# A helical minibinder on the strands and loops of a DUF3224 protein

The binder covered a patch of β-strands and neighboring loops on a bacterial DUF3224 domain-containing protein. The strands presented mostly nonpolar side chains, including leucine, valine and methionine, while the loops around them were rich in glycine and proline and offered backbone groups for hydrogen bonding.

Target sequence: MLGEMISEGKGKISALRVLPSEGMGPRMEVSFQGSGKLLGQEVTEVGTYISTLMPNGVLNGSGQGLVTTKSGEVATWTGTGVGRPTGRGMAASWRGSICYQTTSQSLSGLNKIAGIFEHEVDENGNTTEKLWEWK

Starting binder, 77 residues: SEDDAEFDRLRRELVPELERLAEEHERSDNPAAVMHRAFALAQRRVRERFGGRLSRMKAIMYAFSILFDFVEIAKRR

Backbone model:
């Protein structure tokens, strides 16, 4: 059951690296950076995921990142998902799960949340993301 | 952009070759290997058409666009 939206943000792909295959389809390391809100607080974010193009044309992804508030509080996350190509370049529509860890008091609610995300990449590498609590 | 327009011409030129690879992919015992060949083709053709005038990131994004074209063609089979 989907709860409240806990985050919304925008960003851009900042780096791409082609990785060796490990018996699977082409693999890409994708880094991005952005800004938005998390539990109502303004944050900046950097993240990196590995995207693998599976033989059936679906992208599989796994990644991690760091979110920083204006006051310097931090949270880290890990996530996994699937993506569907939607256009040129890295354009894709991603759905998946995300979990956070933090010692921040103001963000401590994240430690007990399982999150569901939407992550959209356009043809120019601009990104948007929305996260909800999975209750 | 001028590069985007030239890239769209390259994409159209590659369609017959991508269709041949998609036929191969459909029959293959190792479809991942065919996908790697499609990506290698894409990287080579982008390099041939644009040389060094693209940033590294832009060249990779163009190559992946061709790879996604291949995926779309393969899905329609």
């Amino acid at each position: 059951m989907l709860g409240e939206m806990i985050s919304e943000g925008k960003g851009k792909i900042s780096a791409l690296r082609v990785l060796p295959s490990e018996g699977m389809g082409p693999r890409m390391e994708v880094s991005f950076q952005g800004s938005g809100k998390l539990l109502g607080q303004e944050v900046t974010e950097v993240g990196t995921y590995i995207s693998t193009l599976m033989p059936n044309g679906v992208l599989n992804g796994s990644g991690q990142g760091l979110v920083t508030t204006k006051s310097g509080e931090v949270a880290t996350w890990t996530g996994t998902g699937v993506g569907r190509p939607t256009g040129r370049g890295m354009a894709a529509s991603w759905r998946g799960s995300i979990c956070y860890q933090t010692t921040s008091q103001s963000l401590s609610g994240l430690n007990k949340i399982a999150g569901i995300f939407e992550h959209e990449v356009d043809e120019n590498g601009n990104t948007t993301e929305k996260l909800w609590e999975w209750k | 952009s001028e590069d985007d327009a030239e890239f769209d011409r390259l994409r159209r030129e590659l369609v017959p070759e991508l269709e041949r690879l998609a036929e191969e992919h459909e029959r293959s015992d190792n479809p991942a290997a065919v996908m790697h060949r499609a990506f290698a083709l894409a990287q080579r053709r982008v390099r041939e058409r644009f040389g060094g005038r693209l940033s590294r990131m832009k060249a990779i994004m163009y190559a992946f666009s061709i790879l996604f074209d291949f995926v779309e063609i393969a899905k329609r089979r």

All structures and binding outcomes described here came from computational prediction, not from measurement. Each step made one change to the baseline, the best binder up to that point.

## Where helices 2 and 3 met the target

Met35→Gly, in binder helix 2, made predicted binding far weaker. The methionine had rested against target Pro26, Leu53, Met54 and Pro55, and with glycine the binder could not be placed reliably. Glycine both removes the side chain and tends to destabilize helices, and either effect may have mattered.

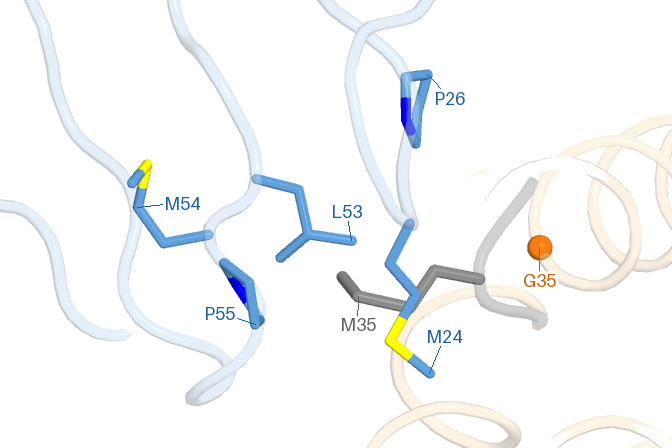
Met35→Gly, with the old residue in gray, the new in orange, and target residues including Pro26, Leu53 and Pro55 in blue. Only one of the repeated predictions is pictured each time, with dashes for its possible hydrogen bonds; some don't hold up in repeat predictions, and the text doesn't count them.

His36→Asn greatly increased predicted affinity and became the baseline. Asparagine kept the histidine's hydrogen bonds to target Ser21 and the Met24 backbone, along with its contact with Gly25, but no longer pressed against Ser21 or Pro26. The compact amide may have satisfied this loop with less crowding than the ring.

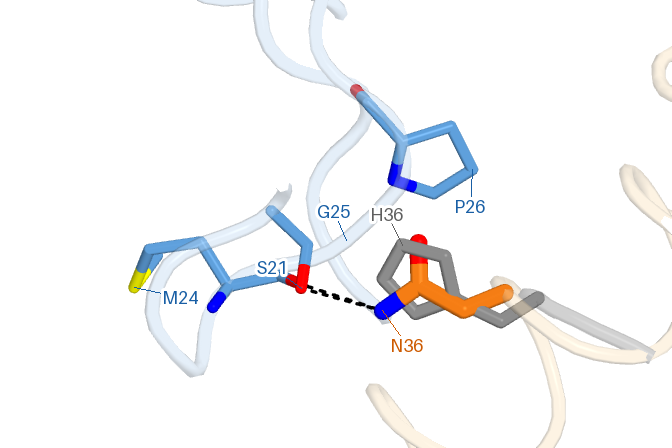
His36→Asn beside target Ser21, Met24, Gly25 and Pro26.

Ile60→Leu, in helix 3, left predicted binding about the same and was not kept. Both isomers touched target Leu16, and leucine exchanged Met28 for Val18, apparently an even trade of nonpolar partners.

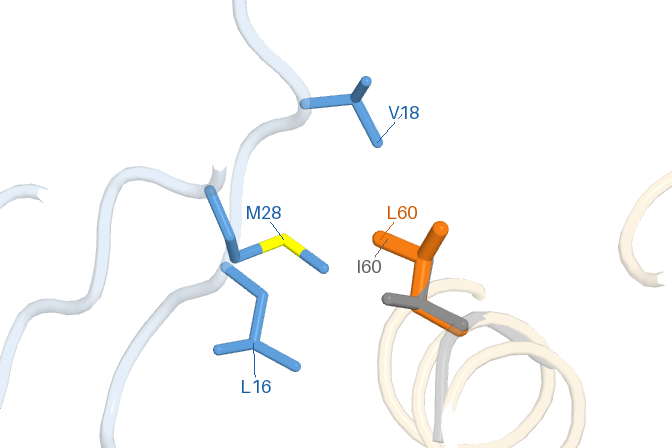
Ile60→Leu with target Leu16, Val18 and Met28.

Phe39→Tyr was computed to be strongly unfavorable. The ring stayed on target Val18 but lost Pro26. The added hydroxyl, which found no hydrogen-bond partner on the target, may have displaced it.

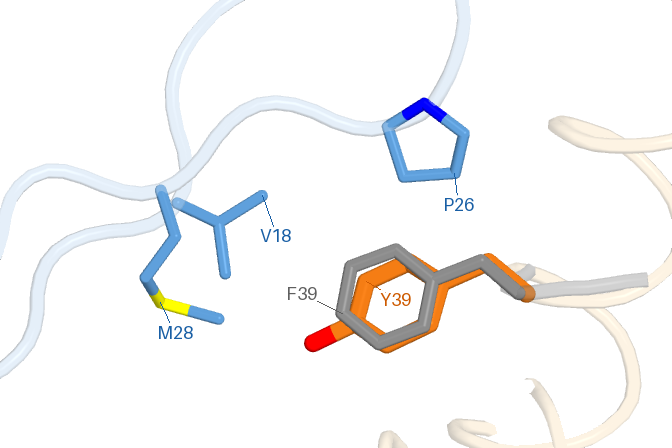
Phe39→Tyr with target Val18, Pro26 and Met28.

With Asn36→Glu, predicted affinity decreased. Glutamate still hydrogen-bonded to target Ser21 but lost the bond to the Met24 backbone, plausibly because a carboxylate, unlike histidine or asparagine, has no hydrogen to donate. Binder Ala32 and Val71 also drew away from target Met24 and Leu53, respectively.

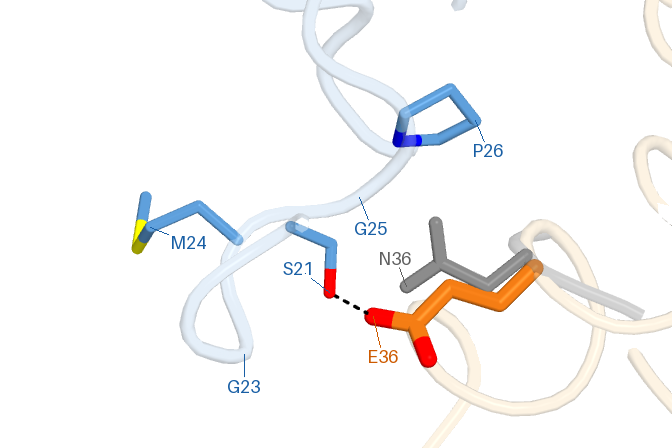
Asn36→Glu beside target Ser21, Met24 and Gly25.

## Around target Arg88 and Pro55

Asp8→Tyr, in helix 1, was computed to be neutral and was set aside. A salt bridge to target Arg88 disappeared and tyrosine made no lasting contact in its place, suggesting that the ion pair contributed little.

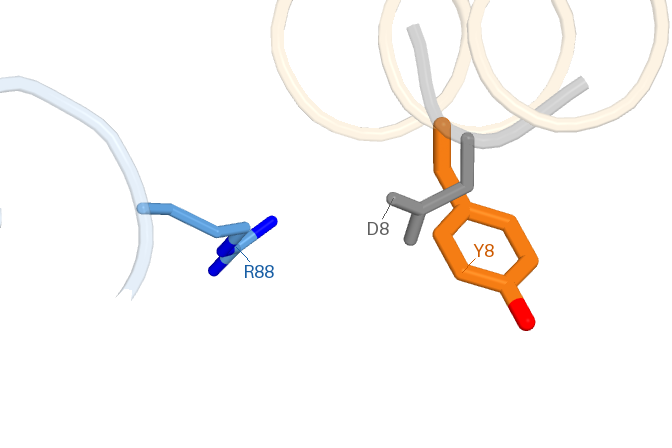
Asp8→Tyr with target Arg88.

Met35→Gln strengthened predicted binding and was carried forward. Glutamine still lay against target Pro26 and Leu53, and it hydrogen-bonded to the backbone of Met54 and Pro55, residues that methionine had only touched. Similar reach with a polar tip probably let it serve both kinds of surface.

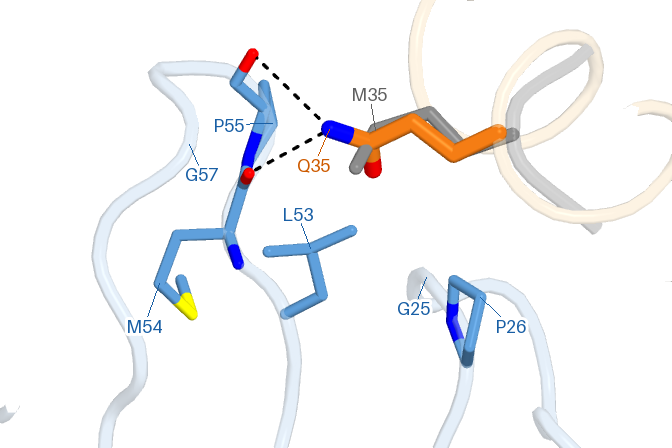
Met35→Gln with target Pro26, Leu53, Met54 and Pro55.

After Gln35→Thr, predicted affinity decreased sharply. Threonine reached only target Pro26, giving up Leu53 and the backbone hydrogen bonds, and binder Pro31, Asn36 and Val71 also lost contacts. Polarity seemed of little use on so short a side chain.

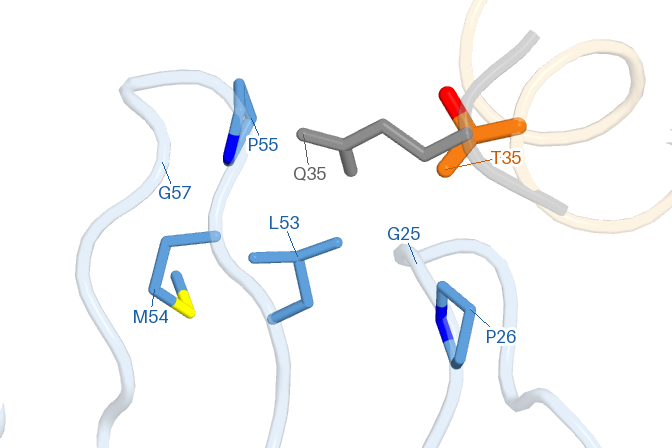
Gln35→Thr with target Pro26, Leu53, Met54 and Pro55.

## Helix 3 across the strands

Met57→His made no appreciable difference to predicted affinity, so methionine stayed. Histidine retained target Leu16 but lost Ser14 and Ala15, while binder Phe68 gained contact with target Met90.

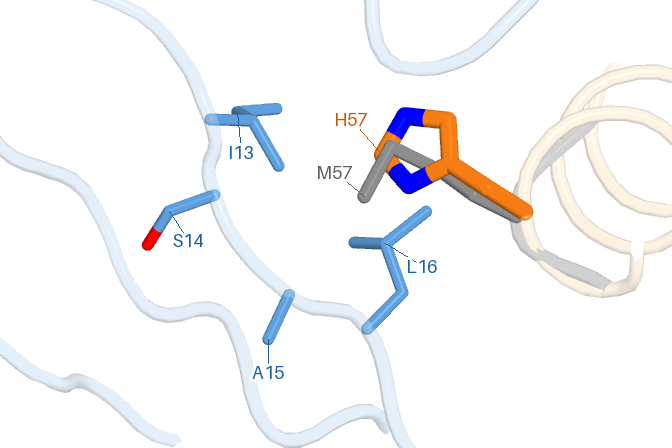
Met57→His along target Ile13, Ser14, Ala15 and Leu16.

Met57→Tyr also left predicted binding essentially unchanged and was not adopted. Tyrosine touched target Ile13 in place of Ser14 and Ala15, again keeping Leu16. The position appeared tolerant of quite different side chains.

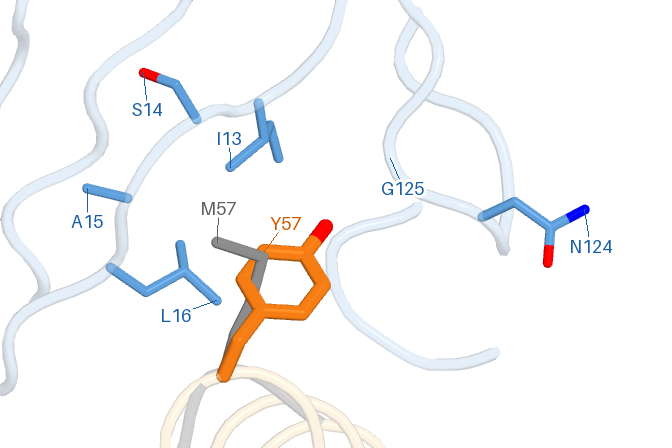
Met57→Tyr with target Ile13 through Leu16, Asn124 and Gly125.

With Leu67→Met, predicted binding was much weaker. Leucine had spanned target Pro26 and Leu53, whereas methionine met only Leu53. Binder Asn36 also lost target Pro26, and binder Gln35 lost its bond to target Pro55, so the branched leucine may have helped seat helix 2 as well.

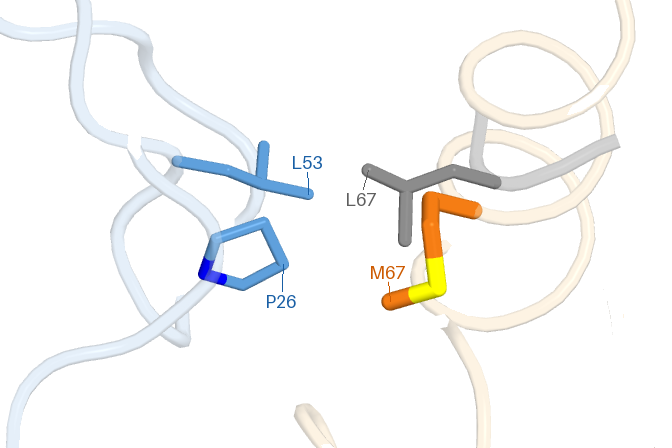
Leu67→Met with target Pro26 and Leu53.

Phe64→Trp was computed to be favorable and entered the baseline. The larger ring kept target Met28 and Met90 and extended to Pro26, probably covering this nonpolar surface more fully. Elsewhere, binder Phe7 came against target Arg88.

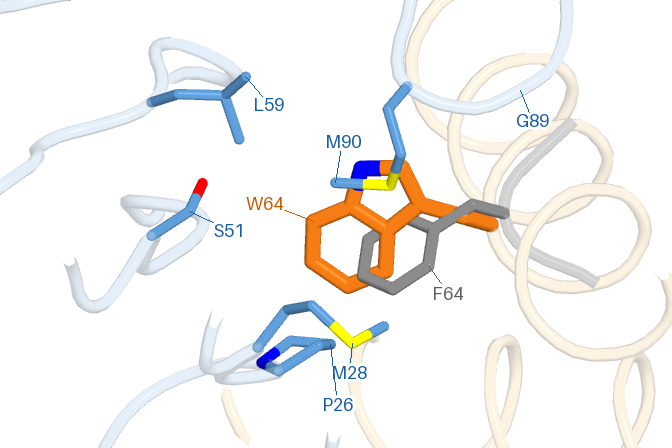
Phe64→Trp among target residues including Pro26, Met28 and Met90.

## The target loops at Gly89 and Pro55

Phe7→Asp left predicted affinity about level and was not retained. A salt bridge replaced the ring's contact with target Arg88, and binder Asp4 and Tyr62 also touched that arginine. As at binder position 8, pairing with it seemed to matter little, perhaps because water competes for exposed charges.

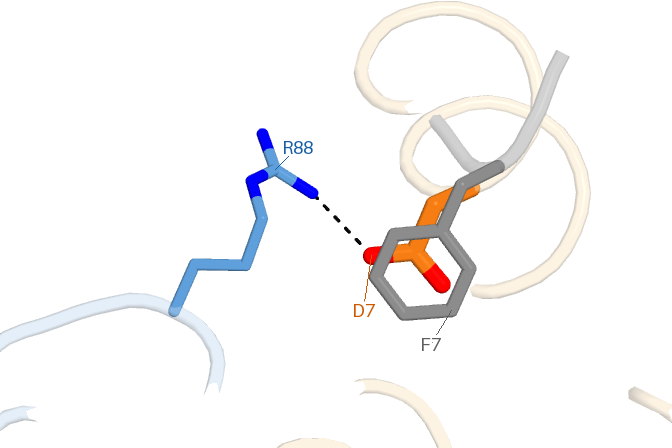
Phe7→Asp with target Arg88.

Ser65→Ala increased predicted affinity and was kept. Serine had touched target Arg88 and hydrogen-bonded to the Gly89 backbone, whereas alanine sat against Gly89 and Met90. Binder helix 1 let go of target Arg88, ending both the Asp8 salt bridge and a close approach by the like-charged Arg11. Binder His25 gained a bond to the target Pro55 backbone, and binder Met61 and Phe68 reached target Asn124 and Met90, respectively. The small, helix-favoring alanine may have let the whole binder settle more snugly.

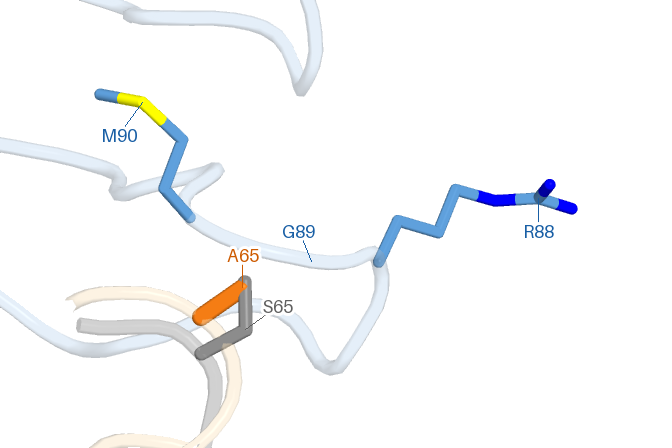
Ser65→Ala beside target Arg88, Gly89 and Met90.

Met61→Asn was computed to be highly unfavorable. Asparagine touched target Gly89 and Met90 and bonded to the Met90 backbone, but abandoned Leu16 and Asn124. Binder His25 and Gln35 also loosened their hold on target Pro55. The new hydrogen bond apparently could not replace methionine's nonpolar reach.

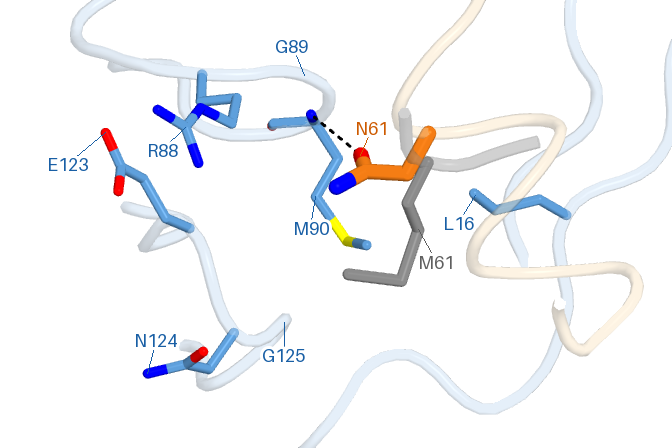
Met61→Asn with target Leu16, Gly89, Met90 and Asn124.

Gln35→Val weakened predicted binding. Valine preserved contact with target Pro26 and Leu53 but missed Pro55 and could not bond to the Met54 and Pro55 backbone. Together with the other steps at this position, this suggested that both length and the amide mattered.

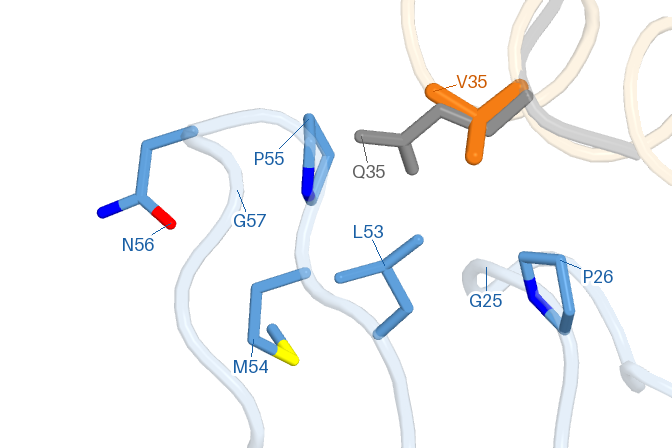
Gln35→Val with target Pro26, Leu53, Met54 and Pro55.

Ala65→Pro caused a large decrease in predicted affinity. Proline kept target Gly89 but traded Met90 for Arg88. The charged residues of binder helix 1 returned to that arginine, while binder His25, Pro31 and Gln35 lost contacts with target Pro55. Lacking a backbone NH, proline probably distorted helix 3.

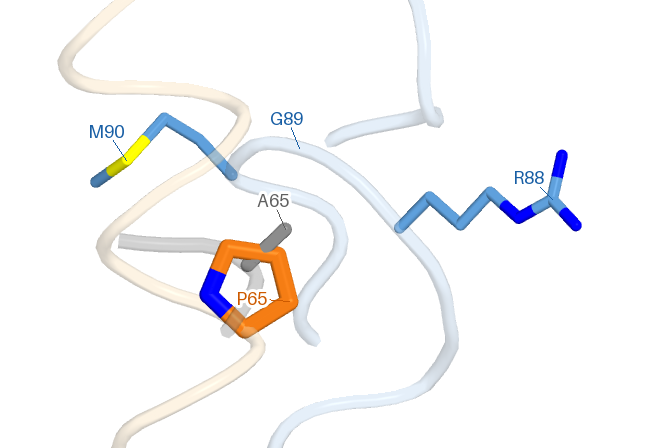
Ala65→Pro beside target Arg88, Gly89 and Met90.

## The interface as a whole

The best design carried Met35→Gln + His36→Asn + Phe64→Trp + Ser65→Ala, and its predicted binding was far stronger than that of the starting binder, with a confidently modelled interface.

Final sequence: SEDDAEFDRLRRELVPELERLAEEHERSDNPAAVQNRAFALAQRRVRERFGGRLSRMKAIMYAWAILFDFVEIAKRR

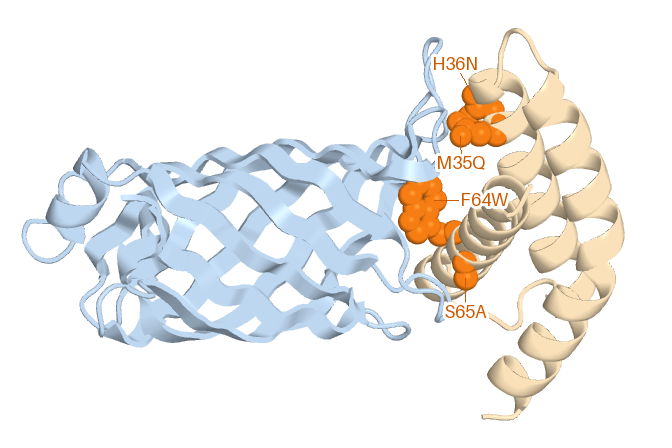
The final complex, with the target in pale blue, the binder in pale orange and the side chains that differ from the start as orange spheres.

The predictions favored a closely fitted nonpolar center, with binder Phe39, Trp64 and Leu67 gathered around target Pro26 and the long binder Met61 spanning target Leu16 and Met90. Binder Phe68 and Val71 extended this surface, though neither was varied. Beside it, the preferred residues were amides able to hydrogen-bond to the target backbone, a long glutamine at binder position 35 and a compact asparagine at 36, together with a small alanine at 65.

Binder positions 7, 8, 57 and 60 tolerated the changes tried, and salt bridges to target Arg88 brought no evident predicted benefit. The predictions argued against short side chains at binder position 35, glutamate or the original histidine at 36, a short polar residue at 61 and proline at 65. Near target Pro26, even the conservative choices of tyrosine at binder position 39 and methionine at 67 were computed to be strongly unfavorable.